A phenylalanine on a target helix, with binder side chains gathered around its ring, is the landmark of this site. The target is a STAS/SEC14 domain-containing protein from Pontibacter qinzhouensis, and the binder is a helical minibinder of 78 residues. Nothing here has been measured: every structure and every effect on binding is a model's prediction.

Target sequence: MAYLHSTLTRPANMLLHINNVIQMRYSASADVLTVKWPDVRGVAVPELRYAFEMMGDVLRHYDIKKLLIDSSSNATEIVPTAYLQLMEELLGTFTATRLQKVARLSASNSAKEAILTFYTSLVAGKKLKGILFSNFYVKKEAITWLTNN

Starting binder: MSRREEQEEVLLALLIFVLDGSDDVPPSMAESLKSVDEDTVIELLRYHLSSQKDLSEEIKEEIIRQARKIIRKAKQAQ

Structure prediction before any mutation:
Amino acid sequence: MAYLHSTLTRPANMLLHINNVIQMRYSASADVLTVKWPDVRGVAVPELRYAFEMMGDVLRHYDIKKLLIDSSSNATEIVPTAYLQLMEELLGTFTATRLQKVARLSASNSAKEAILTFYTSLVAGKKLKGILFSNFYVKKEAITWLTNN
Amino acid sequence: MSRREEQEEVLLALLIFVLDGSDDVPPSMAESLKSVDEDTVIELLRYHLSSQKDLSEEIKEEIIRQARKIIRKAKQAQ
């Protein structure tokens, strides 16, 4: 049902998509899509895959060039292997979009978060051919970097 | 696949296990980790970490320590 009716409206400073897994908001003034990244604990792999497919549809439908992945509220001590594999698969699909820049906003600077940040940067370097990637701890810096041409 | 690309795939697999937090290494992955030279993988890890300006030296050392622990655990299993 939800996939038949997008809650997406015109490109403005508006919430573009919500389900139980991810939330997407588009800022017309910055021309940035912000995705609140899921807490994957207790979310089945098919639900994560579906949510990531919906993100891909939004990226293509709205011709998104700049993406902010907001992981700043995720205090995850464990990152399941299945999730890391889905993330790698998702990043691999970004080359079929109009994306130019992807920024990731990290959670607080714990050892586990530092390892996740490092892993994500290596995968991005492998998968994001022709797309700039950078990690940040401060949202304002990420937005500044995304909007700096 | 070049030798460098194979070593990088092993590095990524290693980081997955560190992030997963599991004590159990699957037998197929254990075989891959047993066949690698620990110092070579750690040297590659240090190379990639040297470009990470936002990571403190203490965090970099912890990443290396955890990586060695997983490799050694895989080598002693079986």

That phenylalanine is target F118, and binder L15, L45, H48, L49 and Q52 all lean on it. The binder's first helix also reaches target Y119, L122 and K126 and the region from V79 to L84. Each mutant is built from, and compared with, the best design so far, called the reference.

Q: Binder I59, in the fourth helix, rests against target A114. Is I59->R likely to be harmful to binding?

A: Yes, likely very harmful. The model cannot place this mutant on the target with confidence, so there are no contacts to explain the loss. The starting design remains the reference.

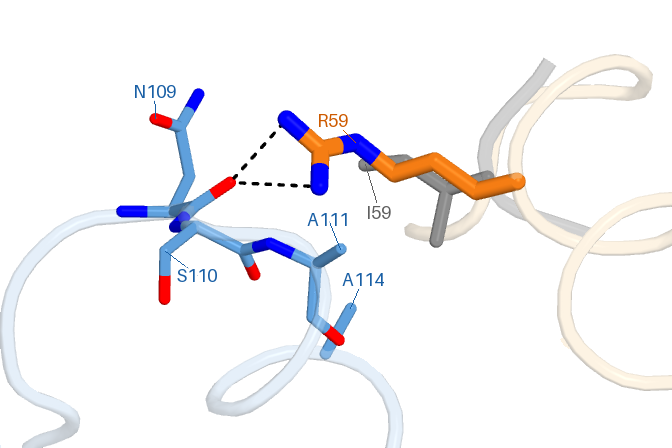
I59->R beside target N109, S110, A111 and A114, with the old side chain gray, the new one orange and target residues blue. Each close-up shows one of several predicted models, with close polar atoms joined by dashes; only those that persist from model to model count as bonds in the text.

Q: Binder L12, in the first helix, lies against target Y119 and L122. Which direction is binding predicted to move with L12->W?

A: Downward. No reliable pose emerges, and the mutation is dropped. The rigid tryptophan ring may simply be the wrong shape for a space that leucine fits.

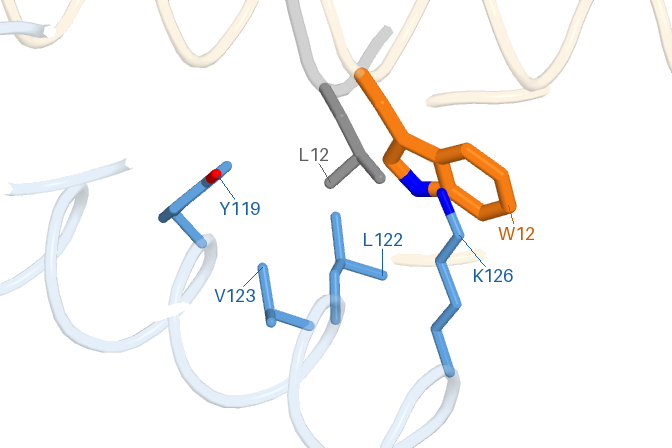
L12->W with target Y119, L122, V123 and K126.

Q: Binder L19 nestles among target L84, I115, L116 and Y119, while its backbone hydrogen-bonds to the V79 backbone and to K112. Is L19->W expected to be deleterious to binding?

A: Yes, deleterious, and leucine stays. The binding geometry is again uncertain. Tryptophan is hydrophobic, but a pocket lined on several sides probably demands a matching shape as well.

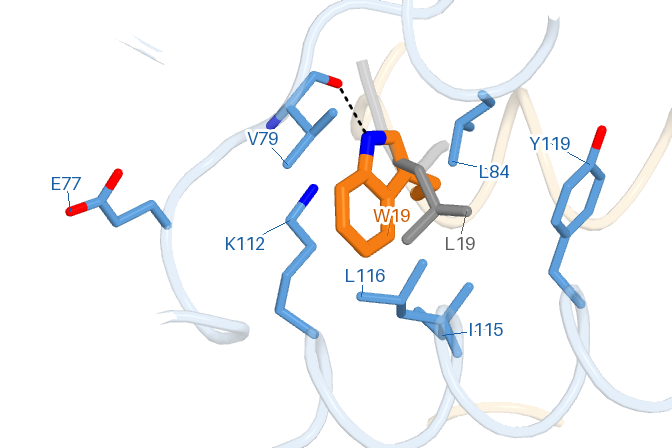
L19->W with target E77, V79, L84, K112, I115, L116 and Y119.

Q: Binder I16, in the first helix, touches target T81, L84 and Y119. Is I16->A an upgrade over the reference for predicted binding?

A: Yes, it's an upgrade, and it becomes the reference. Alanine keeps only the Y119 contact, so extra contact cannot be the reason. Isoleucine branches right next to the backbone, and removing that branch may let the helix form or seat more comfortably.

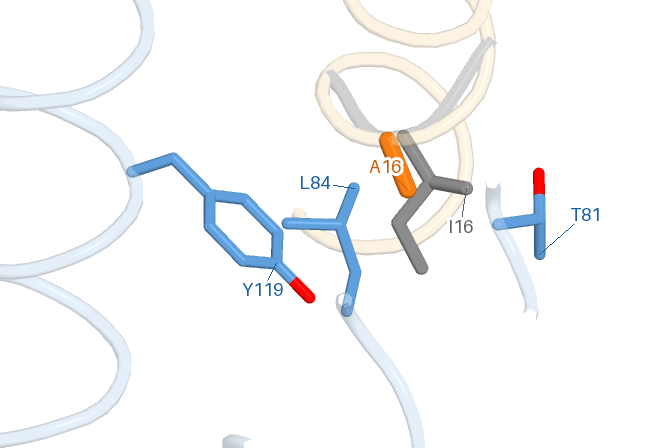
I16->A with target T81, L84 and Y119.

Q: Binder D54, in the loop before the fourth helix, sits against target Y137. What consequence does D54->V have for modelled binding?

A: Modelled binding becomes stronger, and V54 joins A16 in the reference. Valine still meets Y137, and a nonpolar group plausibly suits that ring better than a carboxylate, which is costly to shield from water. Elsewhere, binder V18 now leans on target K112, binder I63 reaches F118, and binder Q52 hydrogen-bonds to target S121.

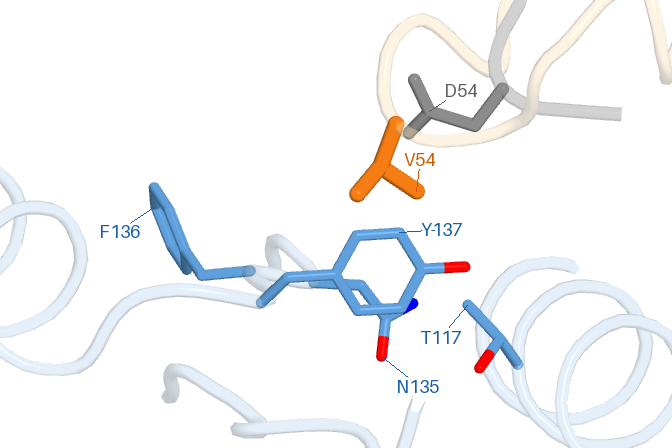
D54->V with target T117, N135, F136 and Y137.

Q: Binder L12 still contacts target Y119 and L122. Is L12->I likely to be harmful to binding?

A: Yes, likely harmful, so leucine stays. Isoleucine keeps both partners, and binder L11 even picks up target L122, so the contacts do not account for the drop. Branching close to the backbone may fit this helical position less well, despite the identical size.

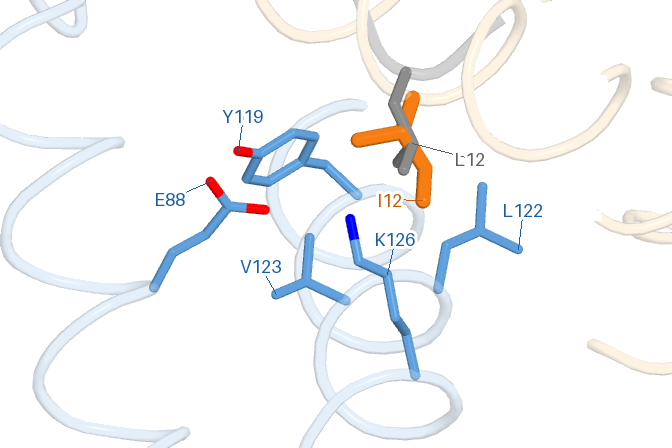
L12->I with target E88, Y119, L122, V123 and K126.

Q: Binder Q52, in a loop, lies against target F118 and hydrogen-bonds to S121. Which direction is binding expected to move with Q52->L?

A: Downward, and the reference holds. Leucine still touches F118 but has no polar tip to offer S121, and binder I63 shifts from target F118 to A114. Glutamine seems useful because it can cover the ring and satisfy a hydroxyl at once.

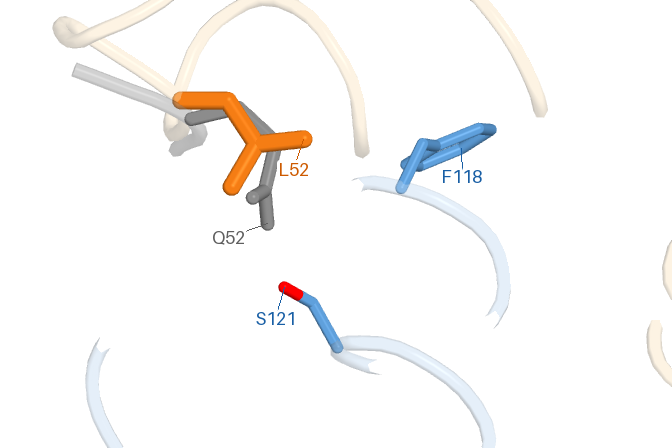
Q52->L with target F118 and S121.

Q: Binder L19 now contacts target V79, L84, I115, L116 and Y119, and keeps its backbone bond to V79. Is L19->D predicted to be deleterious to binding?

A: Yes, severely so, and it is discarded. The model finds no convincing arrangement of the complex. Burying a negative charge among hydrophobic side chains would strip away its water with little in return, which is the likely problem.

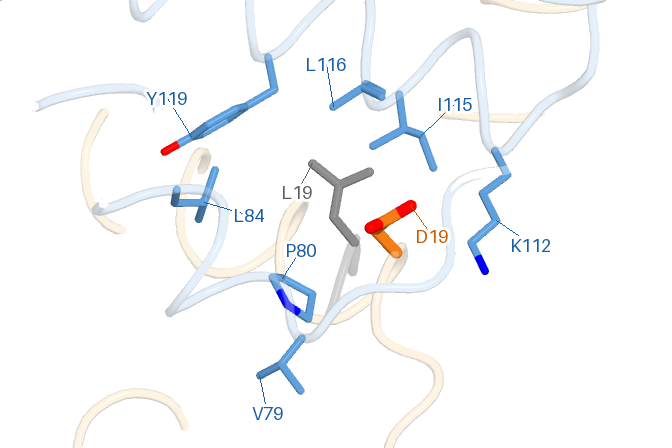
L19->D with target V79, P80, L84, K112, I115, L116 and Y119.

Q: Binder E62, in the fourth helix, only grazes target A111. Is E62->Q an upgrade over the reference for predicted binding?

A: No, it's a downgrade, and glutamate stays. Glutamine grazes A111 in the same way, while binder V18 loses target K112 and binder I63 loses F118. Nothing local explains this, though the charge might help steady the binder's own helix.

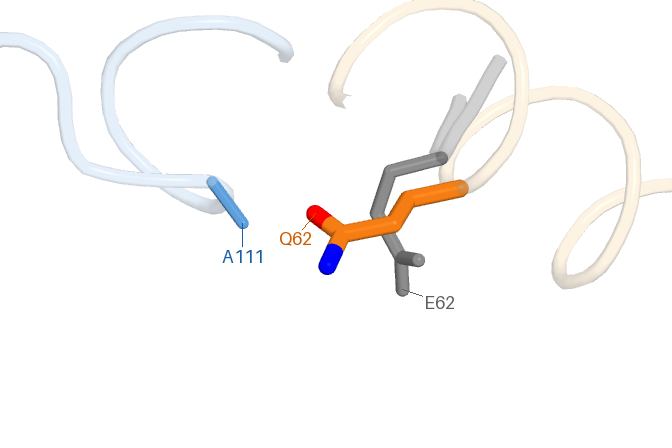
E62->Q with target A111.

Q: Binder L19 fills its hydrophobic pocket, and neighboring D20 hydrogen-bonds to target T81. What consequence do L19->Y and D20->E together have for computed binding?

A: Computed binding becomes weaker, and neither is kept. E20 preserves the T81 bond. Y19 contacts target K112, I115 and L116 and makes a backbone bond to K112, but gives up V79, L84 and Y119, including the V79 backbone bond. Binder V18 also loses K112. A poorly seated ring is a reasonable suspect, although the pair cannot be separated.

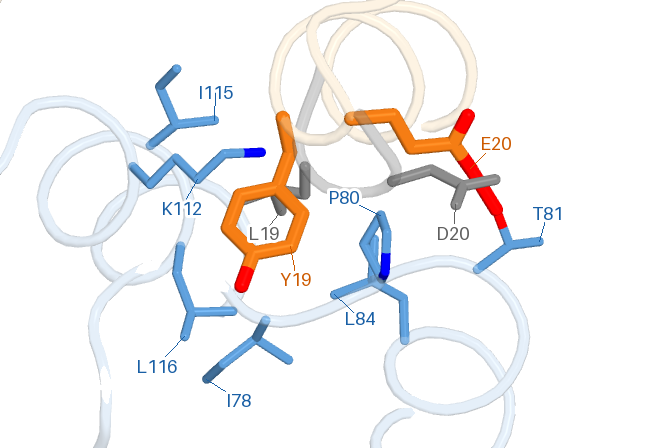
L19->Y and D20->E with target I78, P80, T81, L84, K112, I115 and L116.

Q: Binder I59 rests against target A114 in a reference that now carries A16 and V54. Is I59->R likely to be harmful to binding here?

A: No, likely very beneficial, and it becomes the reference. Arginine lies along target S110, A111 and A114 and hydrogen-bonds to the backbone of N109. Binder L55 gains target T117, although binder D20 loses its T81 bond.

The same mutation fared very badly in the starting design, and only I16->A and D54->V separate the two backgrounds. One or both may settle the binder so that arginine's long stem and polar tip can find their partners. A mutation's value depends on the sequence around it.

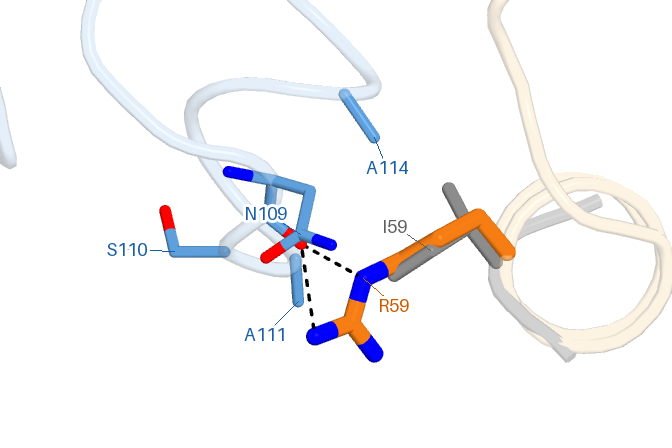
I59->R with target N109, S110, A111 and A114.

Q: Binder L12 lies against target Y119 and L122, and binder L19 occupies the pocket beside V79. Which direction is binding predicted to move with L12->M and L19->N together?

A: Sharply downward, so both leucines stay. M12 keeps its partners and adds target V123. N19 makes a backbone bond to K112, but retains only I115 of the pocket and loses the V79 bond. Binder L55 gains target F118, while binder A16 loses Y119. A polar amide in a greasy pocket looks the likelier cause, but methionine is not tested alone.

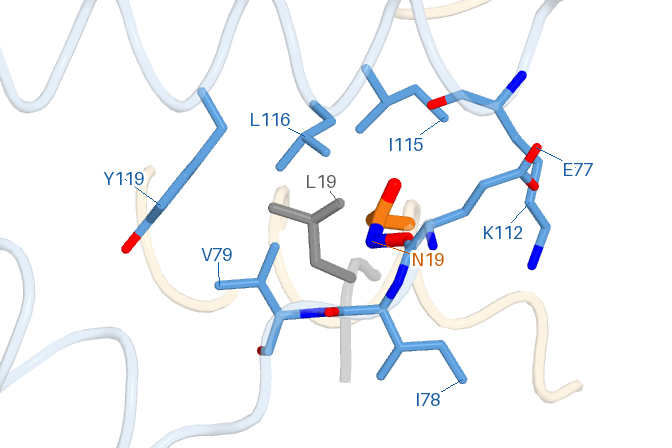
L19->N with target E77, I78, V79, K112, I115, L116 and Y119.

Q: Binder L55, in a loop, covers target A114 and T117, while binder R59 spans S110, A111 and A114 and bonds to N109. Are L55->K and R59->Q together expected to be deleterious to binding?

A: Yes, strongly deleterious, and both are dropped. K55 finds no lasting partner, and Q59 has only a hydrogen bond to the target A111 backbone. Binder L15 gains target I115 and binder D20 regains T81, but binder H48, L49 and Q52 lose their holds on target L122, F118 and S121, respectively. This side of the interface appears to loosen, and either mutation could be responsible.

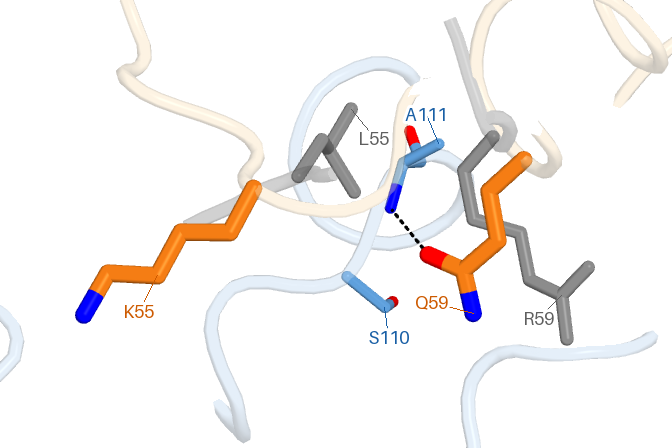
R59->Q and L55->K near target S110 and A111, with the old binder laid onto the new pose.

Q: Binder L19 holds the pocket around target L84 and L116, and binder R59 reaches target N109 through A114. Is L19->A with R59->T an upgrade over the reference for predicted binding?

A: No, it's a large downgrade, and the reference stands. A19 merely brushes target I78, V79, L84 and I115, and T59 hardly reaches N109 and A114. Binder L15 also loses target Y119, and binder L55 loses T117. Both replacements seem too short for their sites, though their shares of the loss are unknown.

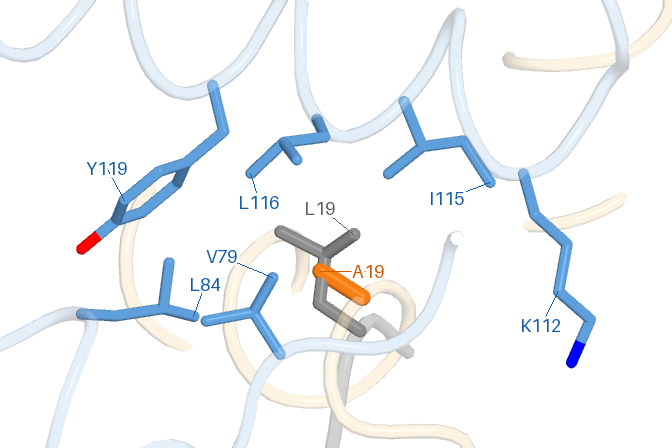
L19->A with target V79, L84, K112, I115, L116 and Y119.

Q: Binder V18, in the first helix, touches target I115, while binder M29, in the second, has no consistent target contact. What consequence do V18->L and M29->L together have for modelled binding?

A: Modelled binding becomes stronger, and both enter the reference. L18 keeps I115 and makes a backbone hydrogen bond to target K112, as V18 did in the starting design. L29 stays clear of the target, and binder A16 loses Y119. Leucine favors helices more than valine does, which may help at 18, but L29 could equally act through the binder's fold.

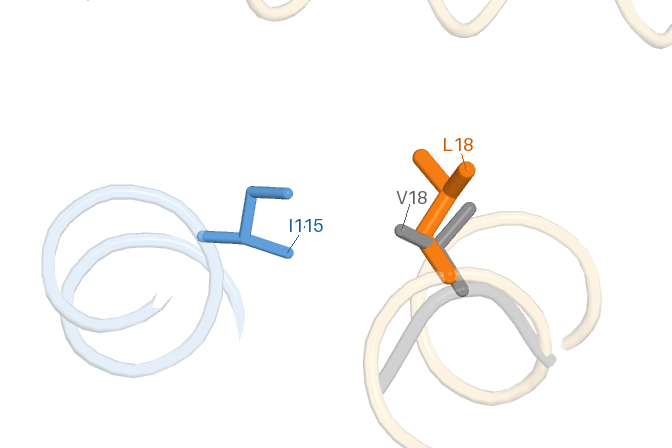
V18->L with target I115.

Q: Binder D20 now only skims target I78, V79, P80 and T81. Is D20->S likely to be harmful to binding?

A: No, likely neutral, and the reference is unchanged. Serine lightly touches I78, V79 and T81. With no firm interaction here in this background, there is apparently little to lose by removing the charge.

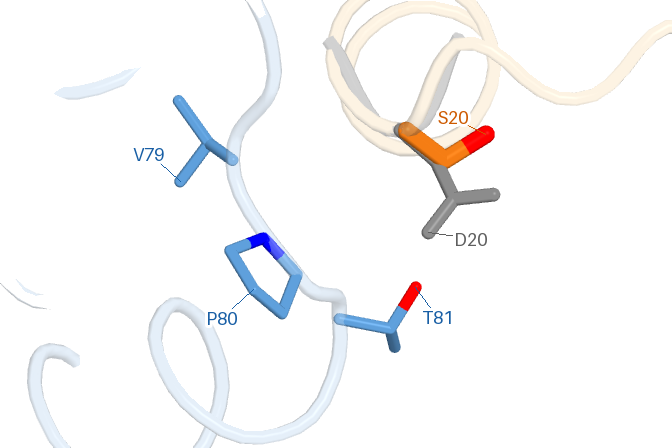
D20->S with target V79, P80 and T81.

Q: Binder A16 makes only faint contact with target L84 and Y119. Which direction is binding expected to move with A16->Q?

A: Nowhere; it stays about flat, and alanine remains. Glutamine settles against both residues and hydrogen-bonds to Y119, and binder D20 recovers its T81 bond. The cost of ordering a flexible side chain may cancel these gains. Since a larger residue fits, isoleucine's drawback was probably shape more than size.

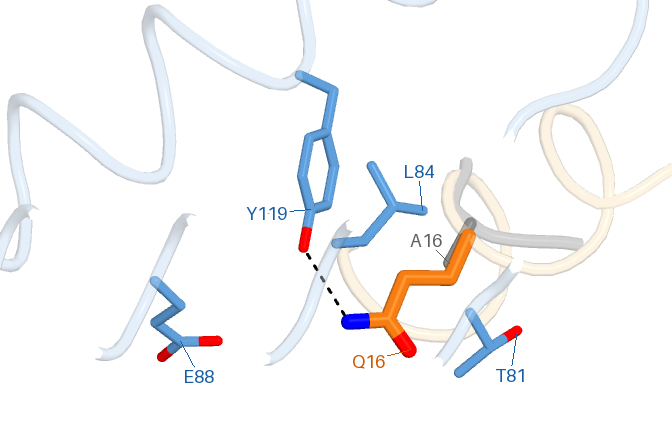
A16->Q with target T81, L84, E88 and Y119.

Q: Binder L45, in the third helix, leans on target F118. Is L45->Y predicted to be deleterious to binding?

A: No, it is roughly neutral, and leucine is retained. Tyrosine also meets F118, while binder L15 gains target I115 and binder D20 bonds to T81. Either side chain seems to cover the ring adequately, and the added contacts bring no clear benefit.

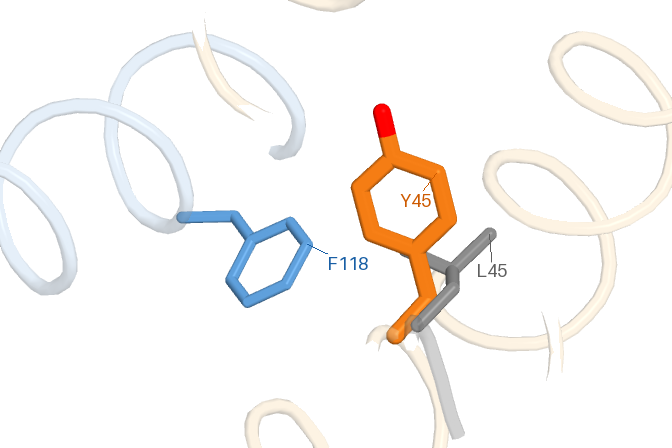
L45->Y with target F118.

The best design overall carries I16->A, V18->L, M29->L, D54->V and I59->R. Its predicted binding is far better than that of the starting design, and its interface is modelled with confidence.

Final binder: MSRREEQEEVLLALLAFLLDGSDDVPPSLAESLKSVDEDTVIELLRYHLSSQKVLSEERKEEIIRQARKIIRKAKQAQ

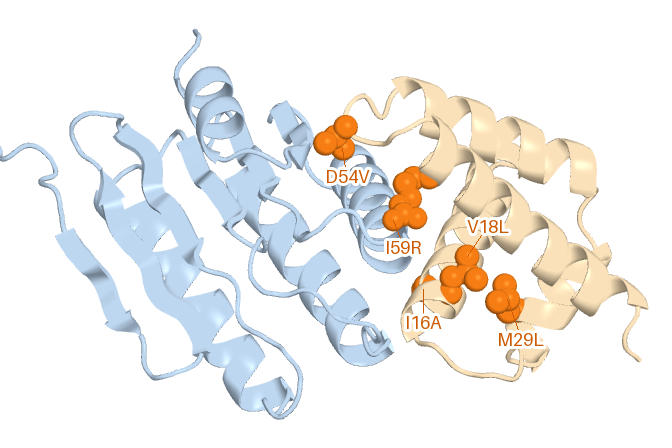
The whole final complex, with the target pale blue, the binder pale orange and the side chains that differ from the start as orange spheres.

What, then, does this target want? The predictions favor leucine at binder position 19, filling the pocket of target V79, L84, I115, L116 and Y119 and bonding to the V79 backbone. They also favor leucine at 12, against target Y119 and L122. Binder L15, L45, H48, L49 and I63 surround target F118, with tyrosine tolerated at 45, and binder Q52 adds a polar tip for target S121. Binder L18, favored together with L29, covers target I115, and binder E9 forms a salt bridge with target K126, though that pairing is never tested.

Further along, the predictions favor valine at binder 54, against target N135, F136 and Y137, and a nonpolar L55 over target A114 and T117. Arginine at binder 59, reaching the target N109 backbone, is favored with A16 and V54 in place, but not in the starting design. Binder 16 accepts alanine or glutamine, and 20 accepts aspartate or serine.

The predictions argue against isoleucine at binder 12 or 16, tryptophan at 12, leucine at 52, glutamine at 62, and the paired changes that shorten R59. Above all, they favor keeping L19, since every mutant with an aromatic, charged, polar or tiny residue there is predicted to bind less well.